The target is a histidine phosphatase family protein from an unclassified Pseudactinotalea.

Target sequence: MATLLLLRHAKAEPGSGPDERRPLSGTGRDQAGRVAEHLRNRRPDVVLCSAAVRTQQTWQRLAYGLADHGIEVAGIEVVVLESLYRASPRAVLAAVSEYGGDAGVVLVVGHEPIMSMTAAALAGPGSREAGTHVVAAGLSTASLAVIEVDSPWHEVDSGHARLVEVLHTPA

Starting minibinder sequence: STIRRALDLIERIAKVAIGEQTLRRMAERFLKRADDDDDEEELRDELRHLAHYLAENYDNPEIRELAREIEEIVEQ

The predicted pose of the binder on its target:
Amino acid sequence: MATLLLLRHAKAEPGSGPDERRPLSGTGRDQAGRVAEHLRNRRPDVVLCSAAVRTQQTWQRLAYGLADHGIEVAGIEVVVLESLYRASPRAVLAAVSEYGGDAGVVLVVGHEPIMSMTAAALAGPGSREAGTHVVAAGLSTASLAVIEVDSPWHEVDSGHARLVEVLHTPA
Amino acid sequence: STIRRALDLIERIAKVAIGEQTLRRMAERFLKRADDDDDEEELRDELRHLAHYLAENYDNPEIRELAREIEEIVEQ
């Protein structure tokens, strides 16, 4: 049994240049750090970020937060993927299948609406109603869908995981 | 406003998406959030990725054209 975490990046600056380069705002950097509070018992083994600067910065600040909680962040494998920027739920599942390996916890840092769509697609029997309601409404910045997976990562598929909860990190 | 123009296109997508229940729900969800006075930059960010997804993942030519129009609006 393993855990998939689907995280929407934290609040970003308004952009005037290429969207992929748009960074987190100051509020967003603080917000991203506080996501660590949700992951104290869910240290990721593998992190998959979209190619956007704001998703990578979200992970970076989250990692600083984990270190502040005494959780070792050295050795966490981080992969940056273009396929997660112009994504689909299928692209997310493909990335998790390719990079999940034997990880106990995989974290994906991506964008709306793709994170909530992926959570909804994975949710099968045993999913918690409170979580599915939130996912149907969409994820706010720095919100995290927690999904339990009973299969190996290369077998993860729609309708065969359990959406356990959505955790919020207000700005 | 540019965001209002994009929302009008989302309303049209919801109407065209008969038989595409997931797309209809997604469009209606987005319209509700926009009506609740969300942060304009967060709405623009979500619209960008929604438009990318619709343009690349649907065969319906009307949905694809509307998605391209939304893309042009959010890039302004």

All structures and outcomes below were computed, and none was measured experimentally.

## Mutant 1

The starting binder received R25A, E41D and E42D. Its R25 had no steady target contact, while in helix 3, E41 lay against target P14, and E42 paired with target R8 and touched target T141. Swapping in these residues left an equally good predicted binder, so the starting design remained the current lead. D41 still reached target P14, and D42 formed a backbone hydrogen bond with target R8 and a salt bridge with target K11, apparently an even trade.

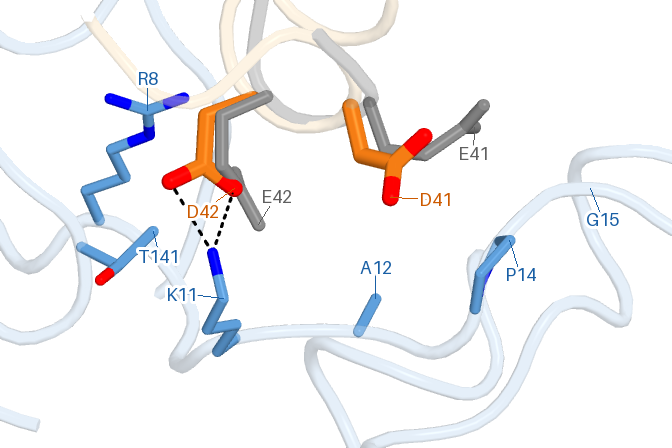
E42D and E41D near target R8, K11 and P14, with old side chains gray, new ones orange and target residues blue. Throughout, dashed lines are the polar contacts of just the one model drawn; the text follows the consensus of the predictions, so the two can differ.

## Mutant 2

E42D was next combined with H52F and A55I, all in helix 3. Binder E42 had paired with target R8, H52 had hydrogen-bonded to target R86, and A55 had no lasting partner. With these substitutions, the modelled association improved, and the mutant became the current lead. D42 behaved as before, F52 rested against target Y85 and R86, and I55 gained no partner. Broader aromatic packing was a plausible cause, although H52F was not tested alone.

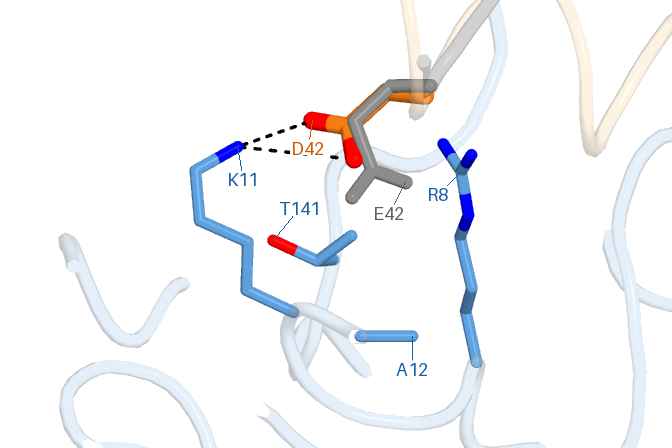
E42D beside target R8, K11 and T141.

## Mutant 3

This mutant carried E41Y, D45F and E71H. Binder E41 had touched target P14, D45 had bridged target R22 and R54 while hydrogen-bonding to target H9, and E71 in helix 4 had paired with target R86. In short, the prediction was far worse, and the mutant was discarded. The binder shifted, Y41 added contacts with target G15 and R22, F45 met target Y85 and H111, and H71 disengaged. Removing acids from a basic surface probably cost more than the new packing returned.

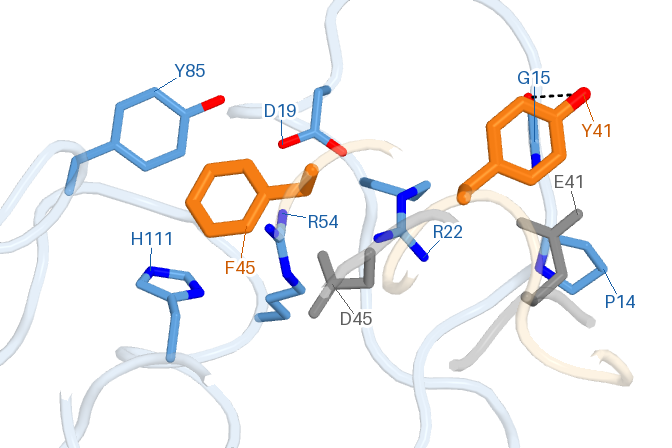
D45F and E41Y among target P14, R22, R54, Y85 and H111.

## Mutant 4

R4E, F30Y and Y58I altered binder residues in helix 1, helix 2 and a loop, none in steady contact with the target. Predicted binding showed essentially no change, and the current lead stood. Of the new residues, only Y30 grazed target P113, while binder E46 gained a salt bridge with target R8. The substitutions were probably too peripheral to matter much.

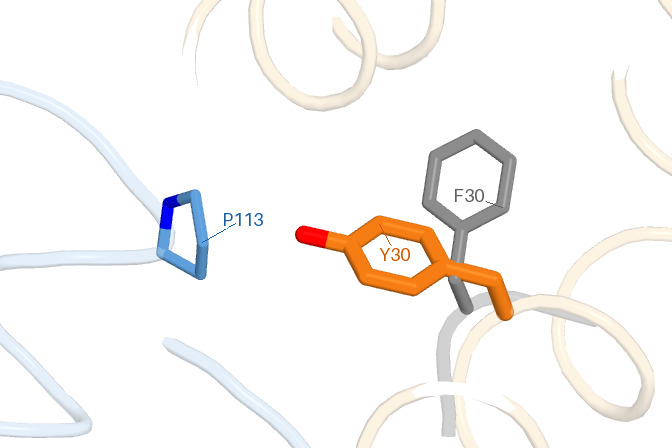
F30Y beside target P113.

## Mutant 5

Next came E41A, F52Y and E56Q. Binder E41 had touched target P14, F52 had covered target Y85 and R86, and E56 had formed a salt bridge with that arginine. The exchange was expected to leave binding about equally strong and was not retained. A41 and Y52 preserved the packing, whereas Q56 only brushed target R86. The salt bridge from position 56 thus appeared dispensable in this setting.

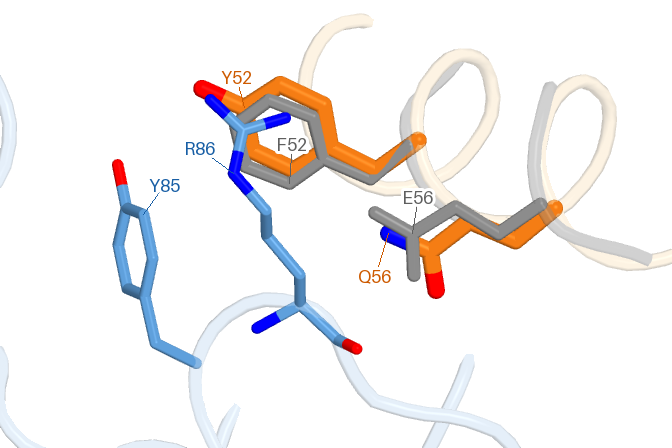
F52Y and E56Q beside target Y85 and R86.

## Mutant 6

D39P, D42T and H49Q were made together. Binder D39, in a loop, and D42 had both paired with target K11, while H49 had hydrogen-bonded to target R54, H111 and the Y85 backbone. With these substitutions, the computed association deteriorated sharply, and the current lead was kept. Both bridges to target K11 vanished. Q49 kept the backbone bond but lost the other two, and binder D45 released target H9 and R54. Erosion of this polar network probably explained the decline, though no single substitution could be blamed.

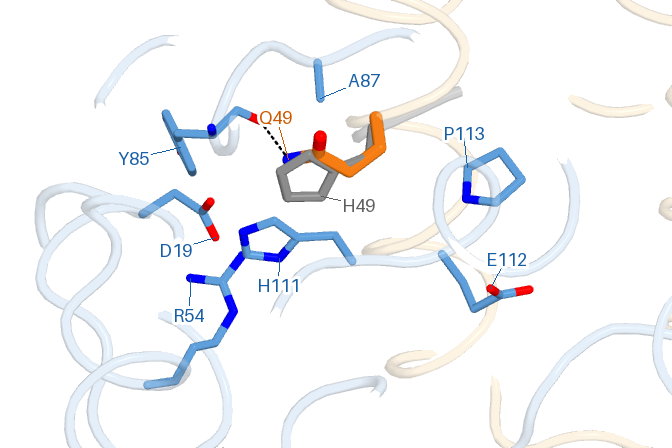
H49Q among target R54, Y85 and H111.

## Mutant 7

R25A, E41D and F52Y formed a new combination. Binder R25 had no regular partner, E41 adjoined target P14, and F52 lay against target Y85 and R86. In a word, the prediction was neutral, and nothing was carried forward. The packing persisted, and Y52 added a hydrogen bond to target Y85. Such a bond may gain little when it merely replaces bonds to water.

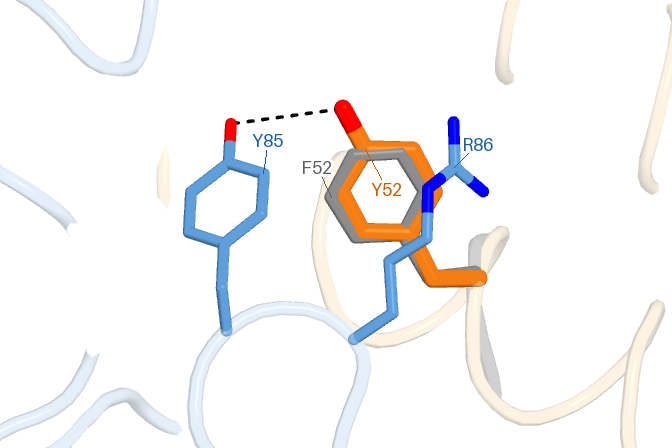
F52Y beside target Y85 and R86.

## Mutant 8

Here E41D accompanied T2I and R33K. Binder T2 had no steady contact, R33 in helix 2 sat near the similarly charged target R8, and E41 touched target P14. The computed change in binding was negligible, leaving the current lead in place. The contacts were also unchanged, and lysine presumably preserved any repulsion that arginine had caused.

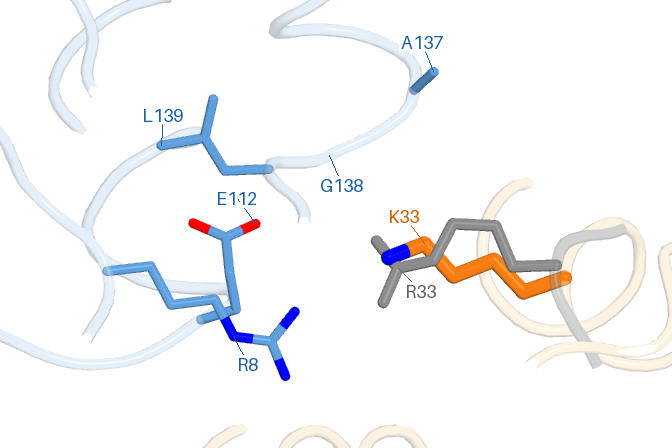
R33K near target R8, E112 and A137.

## Mutant 9

The substitutions were E41D, E46Q and Y58I. Binder E46, in helix 3, had pressed against another acid, target E112, while E41 touched target P14 and Y58 had no stable partner. Swapping them in produced a stronger predicted binder, which became the current lead. Q46 lay against target R8 and E112, and binder D42 and D45 both formed salt bridges with target R8, D42 giving up target K11. Because E41D and Y58I had appeared in neutral mutants, relief of charge repulsion by E46Q was the likeliest explanation, though it was not isolated.

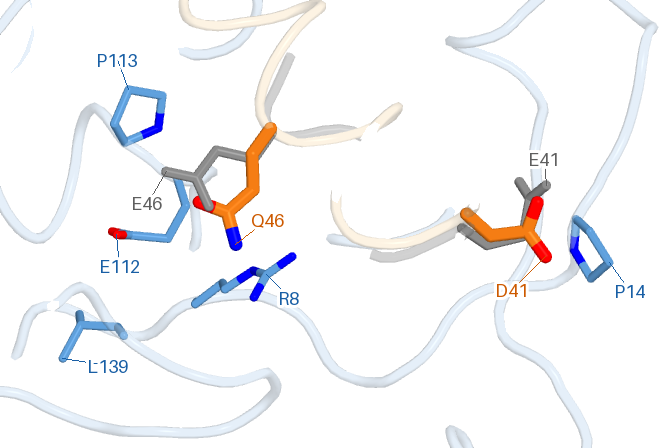
E46Q and E41D near target R8, P14 and E112.

## Mutant 10

F30H, Y53Q and E71A followed. Binder F30 now rested on target P113, Y53 in helix 3 spanned target S88, P89, I114 and M117, and E71 paired with target R86. With these substitutions, the modelled association weakened greatly, and they were dropped. H30 and A71 held no steady contacts, and Q53 reached only target S88 and I114. Binder M26 also lost target M117, and binder R29 its bonds to target E112 and S116. More polar side chains probably covered this largely hydrophobic patch poorly, although the lost salt bridges may have contributed.

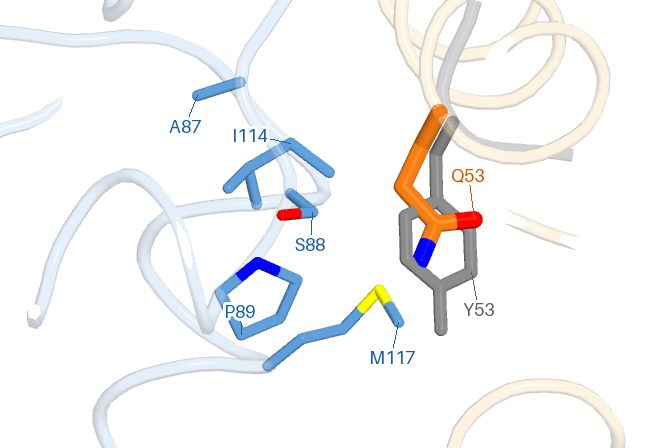
Y53Q among target S88, P89, I114 and M117.

## Mutant 11

This mutant combined R29V, Y53I and E56Y. Binder R29, in helix 2, had bonded to target E112 and S116, Y53 had covered the hydrophobic patch, and E56 had paired with target R86. Put briefly, the prediction was much worse, so the current lead stayed. V29 only skimmed target A136, I53 lost target S88 and P89, and Y56 touched target R86 without pairing charges. Binder R33 took over the bridge to target E112, but this apparently could not offset the shorter reach at positions 29 and 53.

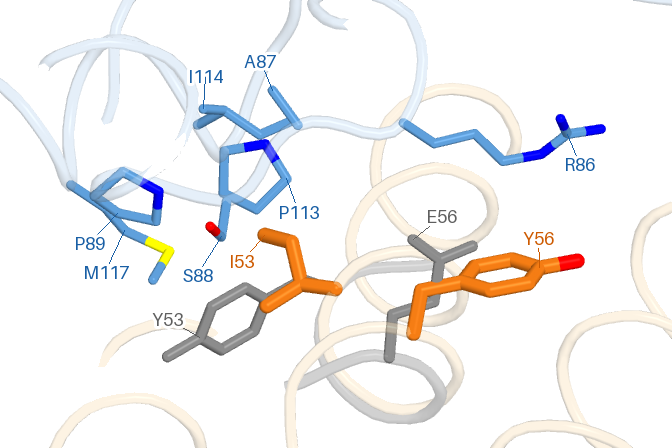
Y53I and E56Y near target R86, S88, P89, I114 and M117.

## Mutant 12

Q46Y, F52W and E56A all fell in helix 3. Binder Q46 had touched target R8 and E112, F52 target Y85 and R86, and E56 target R86. The predicted change in binding was a decrease, and the mutant was set aside. Y46 met target E112 and P113, W52 kept the same partners, and A56 lost contact. Binder R29 lost its bonds to target E112 and S116, suggesting that the bulky tyrosine had crowded it out.

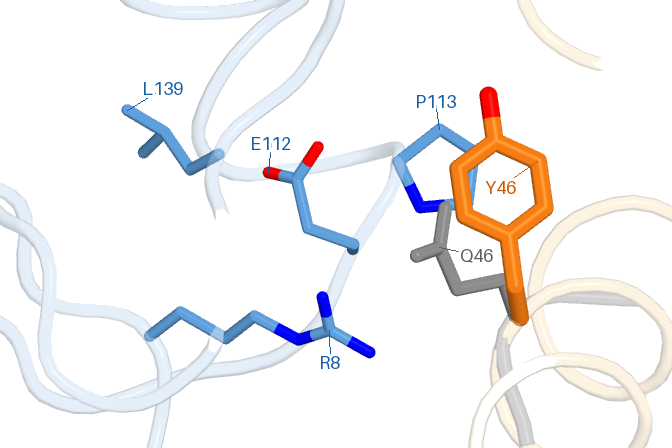
Q46Y near target R8, E112 and P113.

## Mutant 13

T22V and A34I in helix 2 accompanied L50F in helix 3. Of the old residues, only L50 had a steady partner, target P113. The swap left a binder expected to bind more strongly, and it became the current lead. F50 stayed on target P113, V22 lightly touched target M117, and I34 had no lasting contact. Binder R29 gained hydrogen bonds to the backbone of target V135 and A136, although some nearby packing was lost. Aromatic rings often sit favorably against proline, which may have helped, but the contributions were not separated.

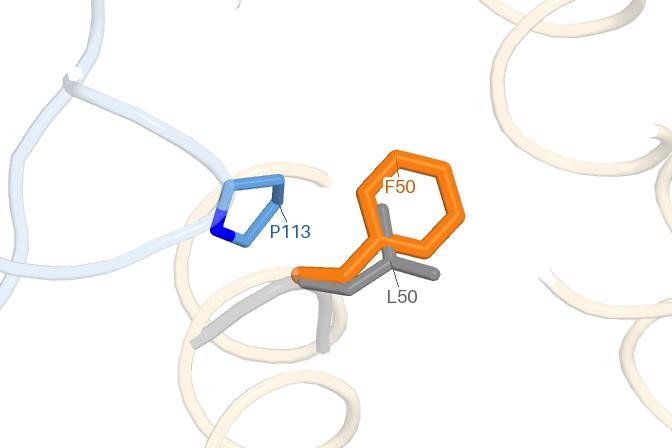
L50F beside target P113.

## Mutant 14

The next set was F30Y, E56D and D59K. Binder F30 now only grazed target P113, E56 paired with target R86, and loop residue D59 had no steady contact. With these substitutions, the computed association seemed to hold, and the current lead was unchanged. Y30 remained marginal, K59 found no partner, and D56 kept the salt bridge, suggesting that a shorter acid sufficed.

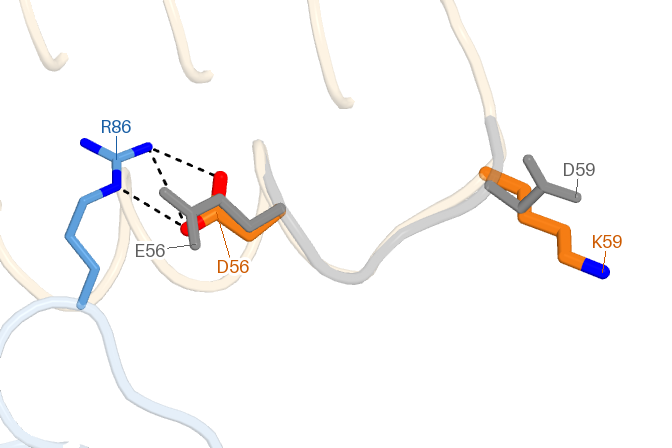
E56D and D59K shown with target R86.

## Mutant 15

E56D was also tried with M26V and E69Q. Binder M26, in helix 2, had lain against target P113 and M117, E56 had paired with target R86, and E69 had no regular partner. The prediction could be summed up as neutral, and the substitutions were not kept. V26 and D56 retained those partners and Q69 gained none, so a smaller hydrophobic side chain appeared adequate at position 26.

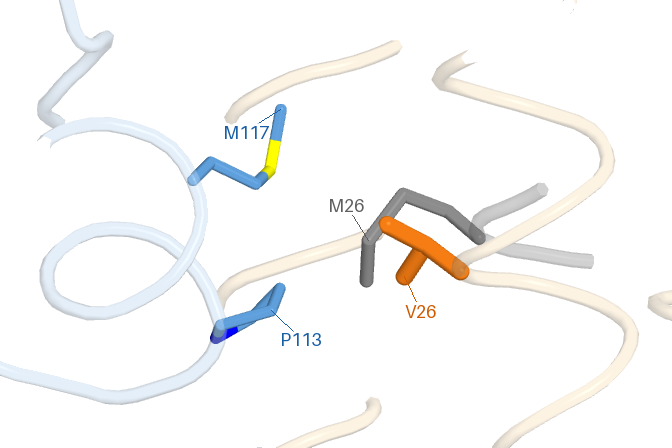
M26V beside target P113 and M117.

## Mutant 16

F30I, H49K and F52E were introduced together. Binder F30 had brushed target P113, H49 had hydrogen-bonded to target R54, H111 and the Y85 backbone, and F52 had covered target Y85 and R86. Predicted binding showed a large decrease, and the mutant was rejected. The binder shifted, and I30 made no steady contact. K49 kept only the backbone hydrogen bond and brought positive charge near target R54, while E52 traded aromatic packing for a salt bridge with target R86. Repulsion and lost packing probably both contributed.

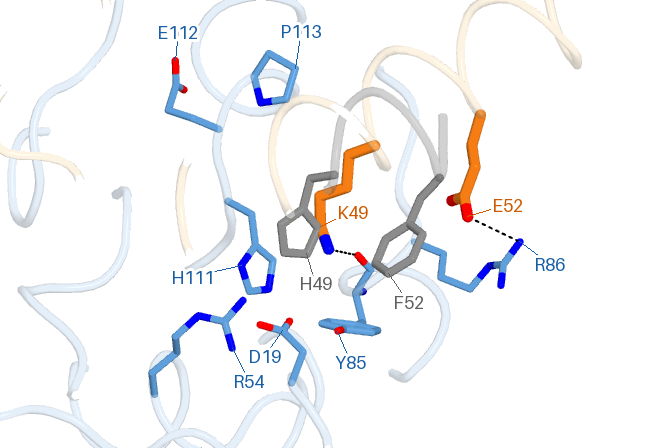
H49K and F52E among target R54, Y85, R86 and H111.

## The resulting design

Mutant 13 was the best design overall, with a confidently modelled interface and far better predicted binding than the start. It had accumulated E42D, H52F and A55I, then E41D, E46Q and Y58I, and finally T22V, A34I and L50F.

Final sequence: STIRRALDLIERIAKVAIGEQVLRRMAERFLKRIDDDDDEDDLRDQLRHFAFYLIENIDNPEIRELAREIEEIVEQ

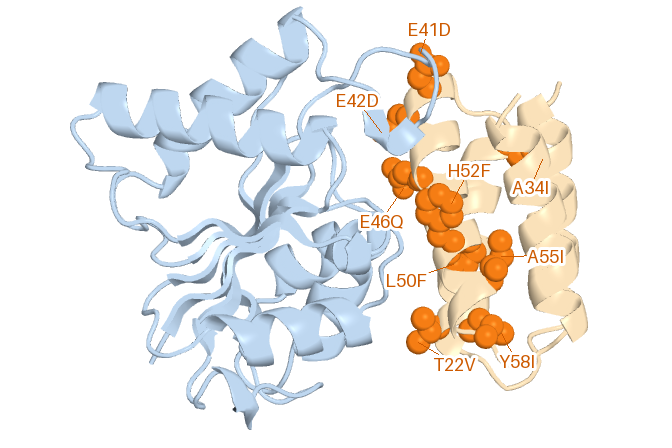
The final complex, with the target pale blue, the binder pale orange and side chains that differ from the start as orange spheres.

The predictions favored an interface carried by binder helix 3, with support from helix 2. Acids at binder positions 39, 42 and 45 faced the basic cluster of target R8, K11, R22 and R54, while histidine at 49 linked target R54, Y85 and H111. Target E112 was best matched by arginine at binder position 29 and neutral glutamine at 46. Aromatic residues were favored at binder position 50 against target P113, at 52 against target Y85 and R86, and at 53 across target P89, I114 and M117. Acids at binder positions 56 and 71 paired with target R86, although 56 also tolerated glutamine. Binder position 26 accepted methionine or valine, and 41 either acid or alanine.

Because substitutions came in groups, the cautions remain inferences. The predictions disfavored binders that replaced the acid at 45 or 71, exchanged H49 for glutamine or lysine, shortened R29 or Y53, or placed an acid or a bulky ring at 46.